Researcher: What surface does the binder cover on this DUF6978 family protein from Dialister invisus?

Target: MRRQFQEPTDKEASNLIAEQKRLITTTPKLSKAGGTCKLDAIGVFTNSPFYIDIHQGSYSLEKITLQERVRQTFPLLRLDLDPGRPHSNPDGQKIEGNRLHIYKMNYGHTWAYPLDHEKVREINSNVNLAQILNISDAYQQLELFLQFCKFTELNLIRPQKTDITQSLF

Starting minibinder: MPERFLSVVEVESYEEAGRIVREFSRSADFPARVEIAPSEDGDELTLNLFALDPDPEDHDEEKVWRRLIEVAERVLSQ

Folding the sequences together gives this model.
């Protein structure tokens, strides 16, 4: 893939956020404290590459970051489930705890909003992202985030105990 | 030590990764860790960026991320 460090314009980012996507990777390996997982995806209309990053906290698997990224490093949407950590927006407003960062040109992912905010609903009014707070299973959290990011044809395959045992051979 | 995952940069080799990590470490004004990780497919390497013991306000995340991108762009364009 060609390296691309050109920052998306707000128009480009808006179009990429709105595009339907399809997972290429369907077998995420979650459940590692401090672990990071990457899923490959593709835009259904443009065939643009998308990436989903999942990071689970070192001391608490309840701390999770879910991120949709394009062009090597530009997060379009980043969900932080971390109620003990406030965030300061570029205008100085403090956002408590769980939040969605939404890309803005020249600001990267520094603008964040509570999960019940109008800006979050404007991304996808058909998915109530705040419901993720009622989910404790990381695979179910990932599925809701992917639905929110407009992924279609979700067929995430969880590891089973027998699959884990096979990896020991 | 608490860490916050910030972002990813994809690279093509461990040599590129090492050059970026060295240059980033030289210029970083804050505690950060860069992890070099191969993908599950084995054909890609990523630099995973973490803030170490991050400020609870986390108002410097953009500076950390932008520094990594600037270093990566400079190193990889040479």
């Amino acid at each position: 893939m060609r390296r691309q460090f050109q920052e998306p314009t707000d128009k480009e980012a808006s179009n990429l956020i709105a595009e339907q996507k399809r997972l290429i990777t369907t077998t995420p390996k979650l459940s590692k404290a401090g672990g990071t997982c990457k899923l490959d995806a593709i835009g259904v209309f443009t065939n643009s590459p998308f990436y989903i990053d999942i990071h689970q906290g070192s001391y608490s698997l309840e701390k999770i970051t879910l991120q949709e990224r394009v062009r090597q490093t530009f997060p379009l949407l980043r969900l932080d489930l971390d109620p003990g950590r406030p965030h300061s927006n570029p205008d100085g407003q403090k956002i408590e705890g769980n939040r969605l960062h939404i890309y803005k040109m020249n600001y990267g992912h520094t603008w964040a909003y509570p999960l019940d905010h109008e800006k979050v609903r404007e991304i996808n009014s058909n998915v109530n992202l705040a419901q993720i707070l009622n989910i404790s299973d990381a695979y179910q959290q990932l599925e809701l985030f992917l639905q929110f990011c407009k992924f279609t044809e979700l067929n995430l395959i969880r590891p089973q105990k027998t699959d884990i045992t096979q990896s020991l051979f | 030590m608490p860490e916050r995952f910030l972002s990813v940069v994809e690279v093509e080799s461990y040599e590129e990764a090492g050059r970026i990590v060295r240059e980033f470490s030289r210029s970083a004004d804050f505690p950060a860790r860069v992890e070099i990780a191969p993908s599950e497919d084995g054909d890609e390497l990523t630099l995973n960026l973490f803030a170490l013991d991050p400020d609870p306000e986390d108002h410097d995340e953009e500076k950390v991320w932008r520094r990594l991108i600037e270093v990566a762009e400079r190193v990889l364009s040479q």

Modeller: A patch of strands and flanking loops, with basic and aromatic side chains. The binder meets it mainly through its first strand and second helix. All structures and outcomes here are computed, not measured. Each design is compared with the best so far, the reference.

Researcher: How does the design with E16->L in helix 1 and F50->V in strand 3 fare?

Modeller: It is predicted to fare worse, with no reliable placement. In the reference, E16 pairs with target R3 and F50 rests against target H55. Leucine lacks the charge and valine the reach, so either could be responsible.

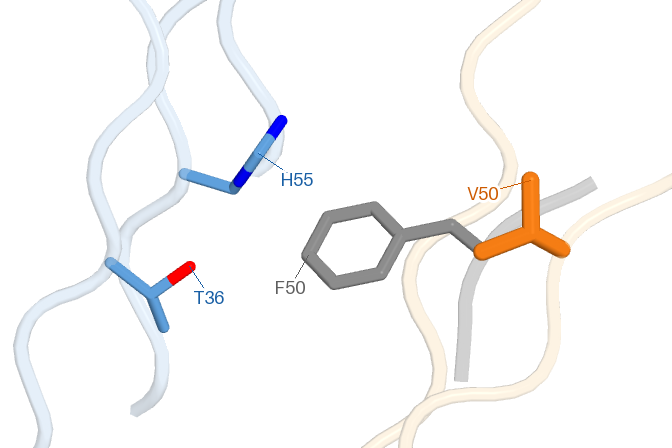
F50->V near target T36 and H55, with the old side chain gray, the new orange and target residues blue. These views use one predicted model apiece and draw its polar contacts as dashes; the text counts only contacts that most of the models share.

Researcher: Would E10->Y in strand 1, with D58->Y in a loop, strengthen the grip?

Modeller: No, the predicted grip weakens and the pose becomes uncertain. E10 forms salt bridges with target K38 and R69, which neutral tyrosine cannot replace. That seems the likelier cause, since D58 has no steady contact.

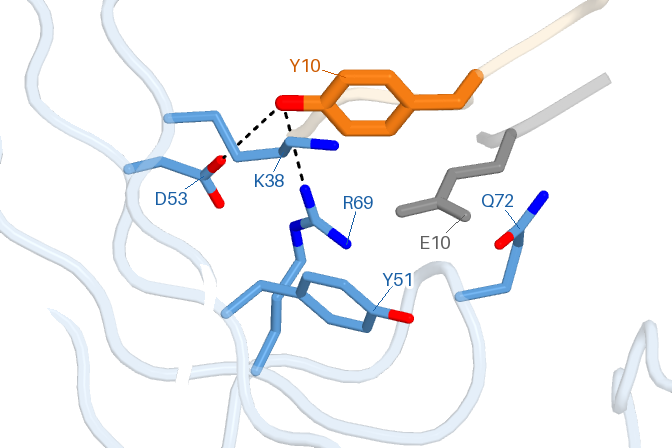
E10->Y near target K38, Y51, D53, R69 and Q72.

Researcher: Does binding survive E57->W in a loop and E62->M in helix 2?

Modeller: Yes, predicted binding is about the same. Tryptophan loses the salt bridge to target K94, while methionine touches target T110 as glutamate does. Neither charge seems essential, but the reference stays.

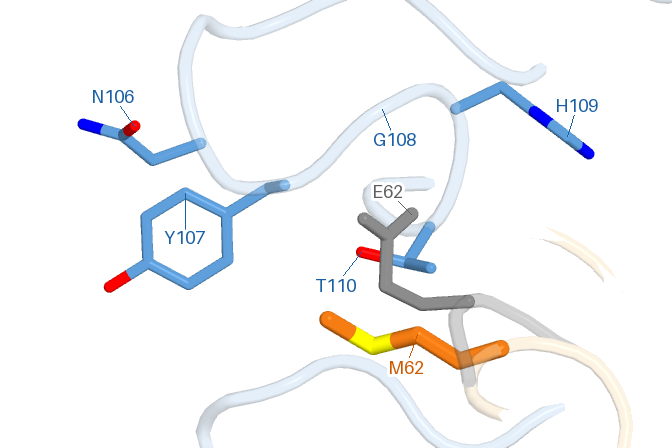
E62->M beside target N106 through T110.

Researcher: Do S7->A and E10->D, both in strand 1, leave binding intact?

Modeller: Yes, and predicted binding improves greatly, making this the reference. Alanine gives up serine's hydrogen bonds to target T73 and just grazes target R78. Aspartate keeps the bridges to target K38 and R69 and lies against target Q72, bonding backbone to backbone. Smaller side chains may let the strand settle closer, though neither edit is isolated.

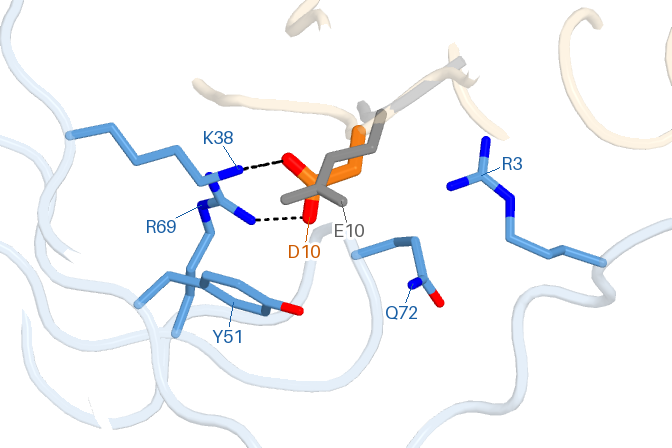
E10->D near target R3, K38, Y51, R69 and Q72.

Researcher: Judge F5->Y in strand 1 with L76->E in helix 2: does binding drop?

Modeller: Yes, it drops in the prediction. Tyrosine keeps the contacts with target H55, T65 and R78, but binder L6 loses its backbone bond to R78. Glutamate puts a charge against the target's F5, where leucine is probably a better match.

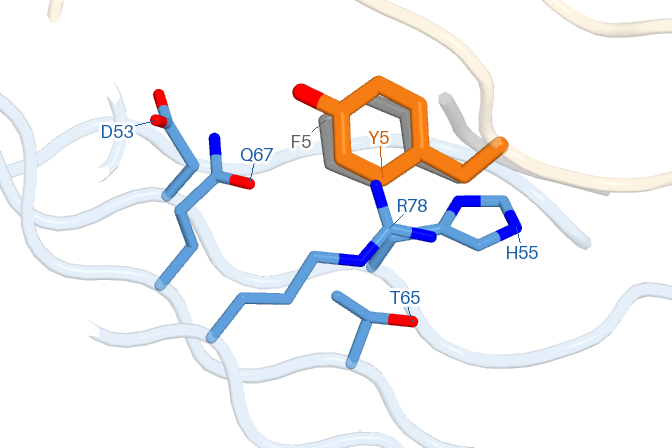
F5->Y near target D53, H55, T65, Q67 and R78.

Researcher: Do G18->A and S25->A in helix 1, with I69->V and L76->I in helix 2, do anything?

Modeller: Yes, they strengthen predicted binding and become part of the reference. Positions 18 and 25 make no steady target contact, though alanine may stabilize their helix. V69 keeps the nonpolar contacts with target F5 and T73, and I76 touches target R3 as well as F5. No single edit can be credited.

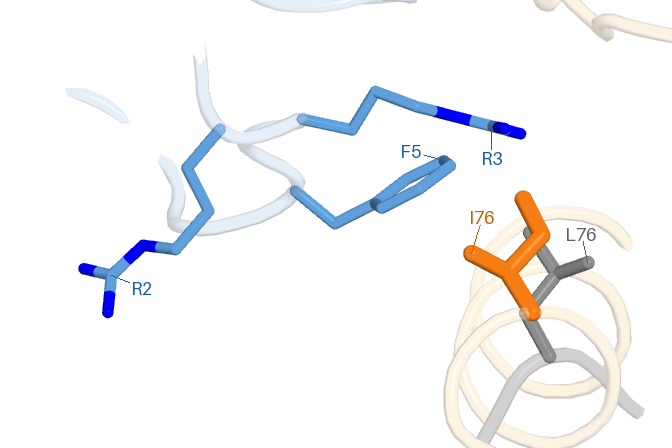
L76->I near target R2, R3 and F5.

Researcher: How does V9->N in strand 1 with W65->V in helix 2 compare?

Modeller: Far worse in the prediction, with no dependable pose. V9 touches target F5 and T73, while W65 hydrogen-bonds to T73 and spreads over target F74, P75 and G108. Asparagine is polar and valine much smaller than tryptophan, so both probably cost nonpolar contact.

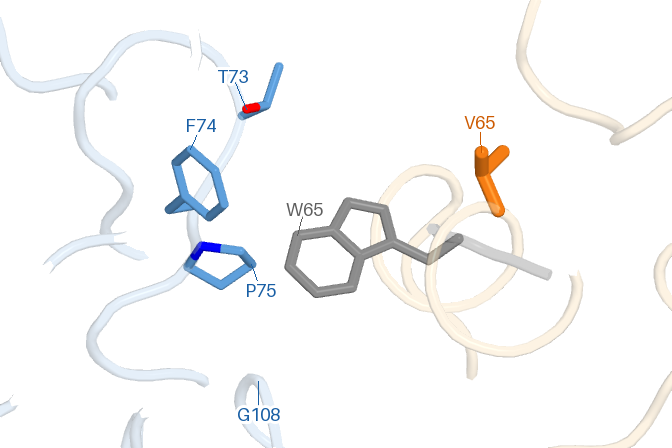
W65->V near target T73, F74, P75 and G108.

Researcher: Would R4->N and D10->Y in strand 1 tighten the grip?

Modeller: No, the modelled grip is far weaker. Asparagine touches target R85 and removes a positive charge near target R78 and R99, but loses the bridge to target D80. Tyrosine hydrogen-bonds to target D53 and lies against target K38 and R69 without their salt bridges, again suggesting they prefer an acid.

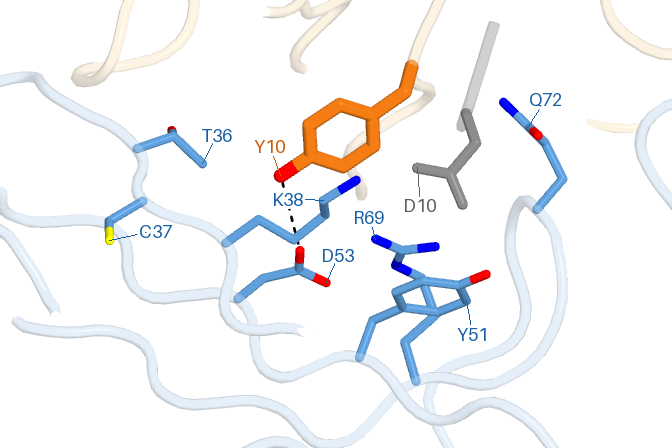
D10->Y near target T36, C37, K38, Y51, D53, R69 and Q72.

Researcher: Does binding survive V8->G and D10->E in strand 1, plus E62->G and I76->E in helix 2?

Modeller: No, predicted binding weakens sharply and the placement is unreliable. Glycines remove the side chains touching target D53 and R69 from position 8, and target Y107 and T110 from position 62. Position 10 stays acidic but lengthens, and position 76, beside target F5, becomes charged. The blame cannot be divided.

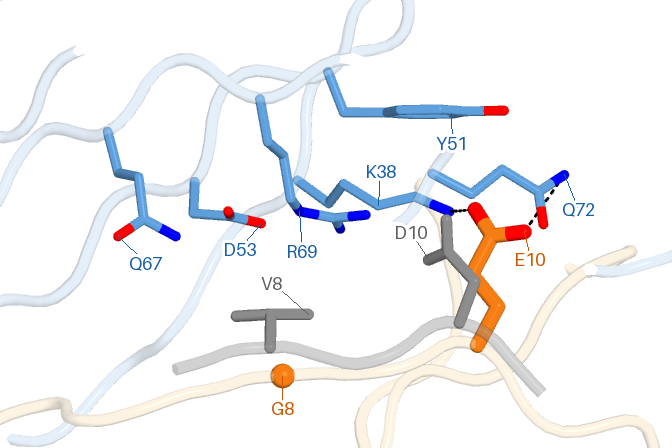
D10->E and V8->G near target K38, Y51, D53, Q67, R69 and Q72.

Researcher: Do L6->R and A7->N in strand 1, F50->V in strand 3 and E73->D in helix 2 leave binding intact?

Modeller: No, they badly impair predicted binding, leaving no trustworthy pose. L6 bonds through its backbone to target R78, which A7 grazes, so arginine may be repelled and asparagine crowded. Valine and aspartate also shorten side chains that reach target H55 and F5, respectively.

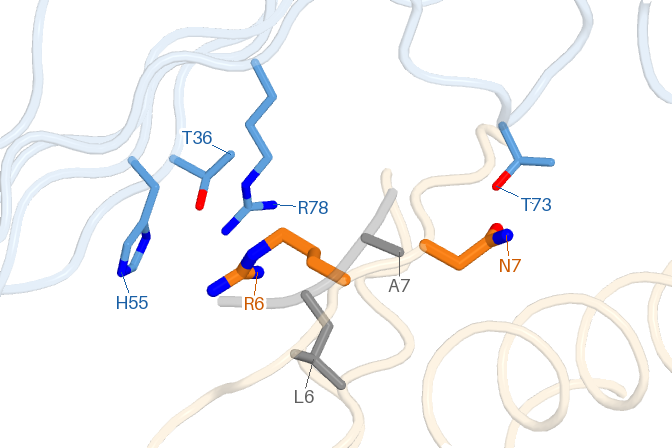
L6->R and A7->N laid onto the reference pose, near target T36, H55, T73 and R78.

Researcher: Judge V9->T in strand 1 with T46->E in strand 3: does binding drop?

Modeller: Yes, predicted binding drops steeply, with no settled pose. Threonine keeps valine's shape but brings a hydroxyl beside target F5 and T73, which may be unwelcome. T46 only brushes target K38; glutamate might seem suited there, but could crowd binder D10.

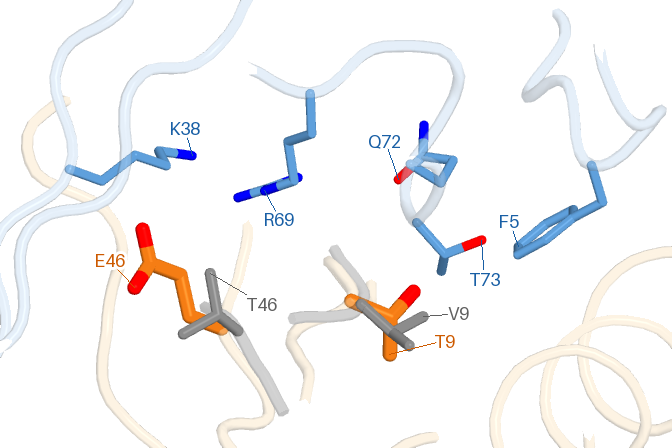
V9->T and T46->E near target F5, K38, R69, Q72 and T73.

Researcher: Do V8->G and I76->E do anything by themselves?

Modeller: Yes, they greatly weaken predicted binding, and the pose is again uncertain, even with D10 and E62 retained. Glycine may loosen the strand where V8 bonds through its backbone to target T73, while glutamate replaces isoleucine's nonpolar contact with target F5.

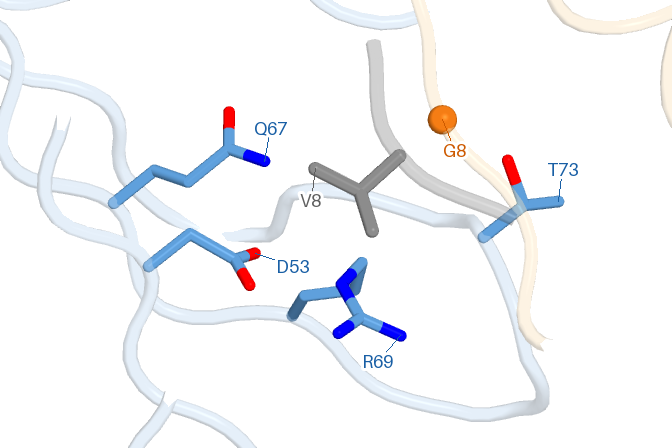
V8->G laid onto the reference pose, near target D53, Q67, R69 and T73.

Researcher: How does E3->A in the opening loop with E73->A in helix 2 fare?

Modeller: It is predicted to fare far worse. Position 3 loses its backbone bond to target K63, only skimming that residue and target R85. A73 still touches target F5. Losing acids beside a basic surface may matter, but the contacts hardly explain so large a fall.

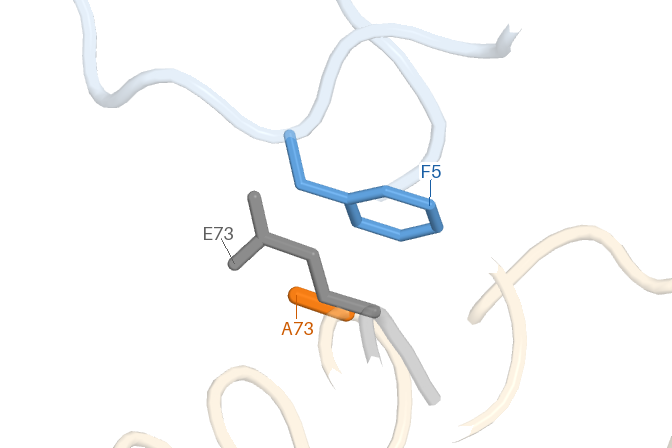
E73->A beside target F5.

Researcher: Would R66->F and E73->Q in helix 2 strengthen the grip?

Modeller: No, the predicted grip is far weaker. Phenylalanine trades the salt bridge with target E7 for contact with target N106 and Y107, and neighbouring W65 loses hold of target T73. Glutamine still touches target F5 and bonds to its backbone. The lost charges are plausible causes.

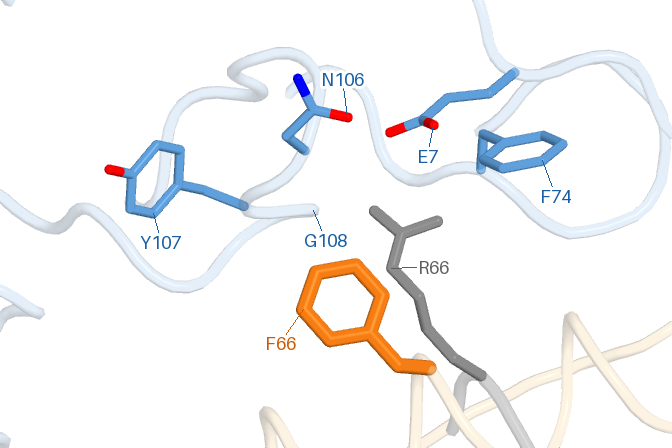
R66->F near target E7, F74, N106, Y107 and G108.

Researcher: Does binding survive V11->I in strand 1 and E12->D in the next loop?

Modeller: Yes, and predicted binding improves, so this becomes the reference. Position 11 shifts from grazing target R3 to grazing target F5, and the shorter D12 loses the bridge to R3. These contacts don't explain the gain, though elsewhere binder M1, T46 and D58 gain contacts with target Y59, K38 and H87, respectively.

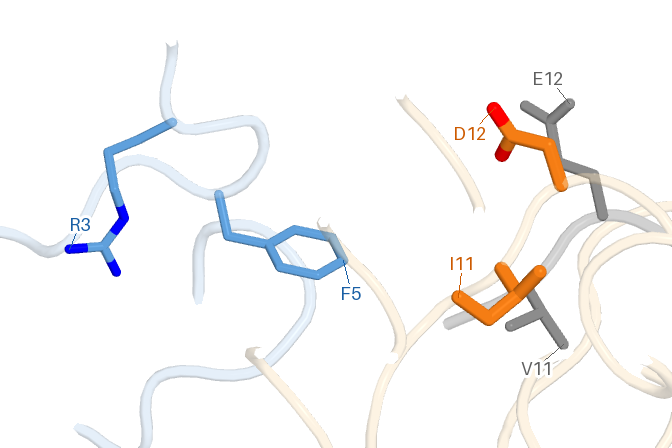
E12->D and V11->I near target R3 and F5.

Researcher: Do P54->L in a loop and R66->E in helix 2 leave binding intact?

Modeller: No, they impair predicted binding. Leucine, like proline, only brushes target R85. E66 loses the bridge to target E7 and makes no steady contact, plausibly because like charges repel.

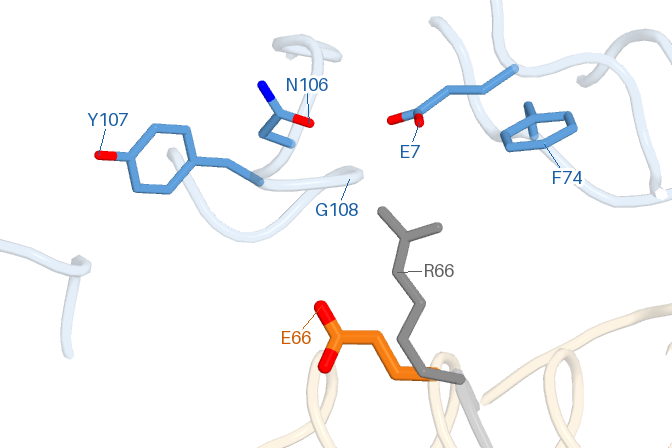
R66->E near target E7, F74, N106, Y107 and G108.

Researcher: Which design is best overall?

Modeller: The one carrying S7->A, E10->D, V11->I, E12->D, G18->A, S25->A, I69->V and L76->I. It is predicted to bind far better than the start, with a confidently modelled interface.

Final minibinder: MPERFLAVVDIDSYEEAARIVREFARSADFPARVEIAPSEDGDELTLNLFALDPDPEDHDEEKVWRRLVEVAERVISQ

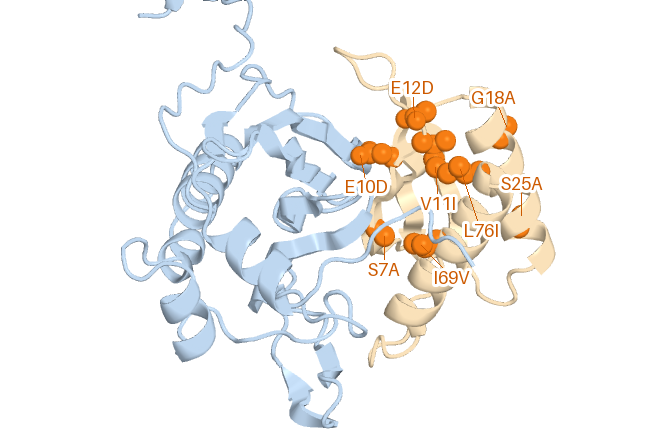
The final complex, target pale blue and binder pale orange, with side chains that differ from the start as orange spheres.

Researcher: What does this target want from a binder?

Modeller: Edits always come in groups, so single-position preferences are inferences. The predictions favor a first strand whose backbone bonds to target R78, T73 and Q72, with phenylalanine at binder position 5, a small residue at 7, valines at 8 and 9, and a short acid at 10 facing target K38 and R69.

They also favor binder F50 against target H55, W65 over target F74 and P75, and R66 opposite target E7. The target's F5 suits nonpolar side chains at 69 and 76, with glutamate retained at 73. Binder positions 57 and 62 appear more tolerant. The predictions argue against glycine at 8, polar residues at 9, tyrosine at 10, shrinking 50 or 65, removing the positive charge at 66, and an acid at 76.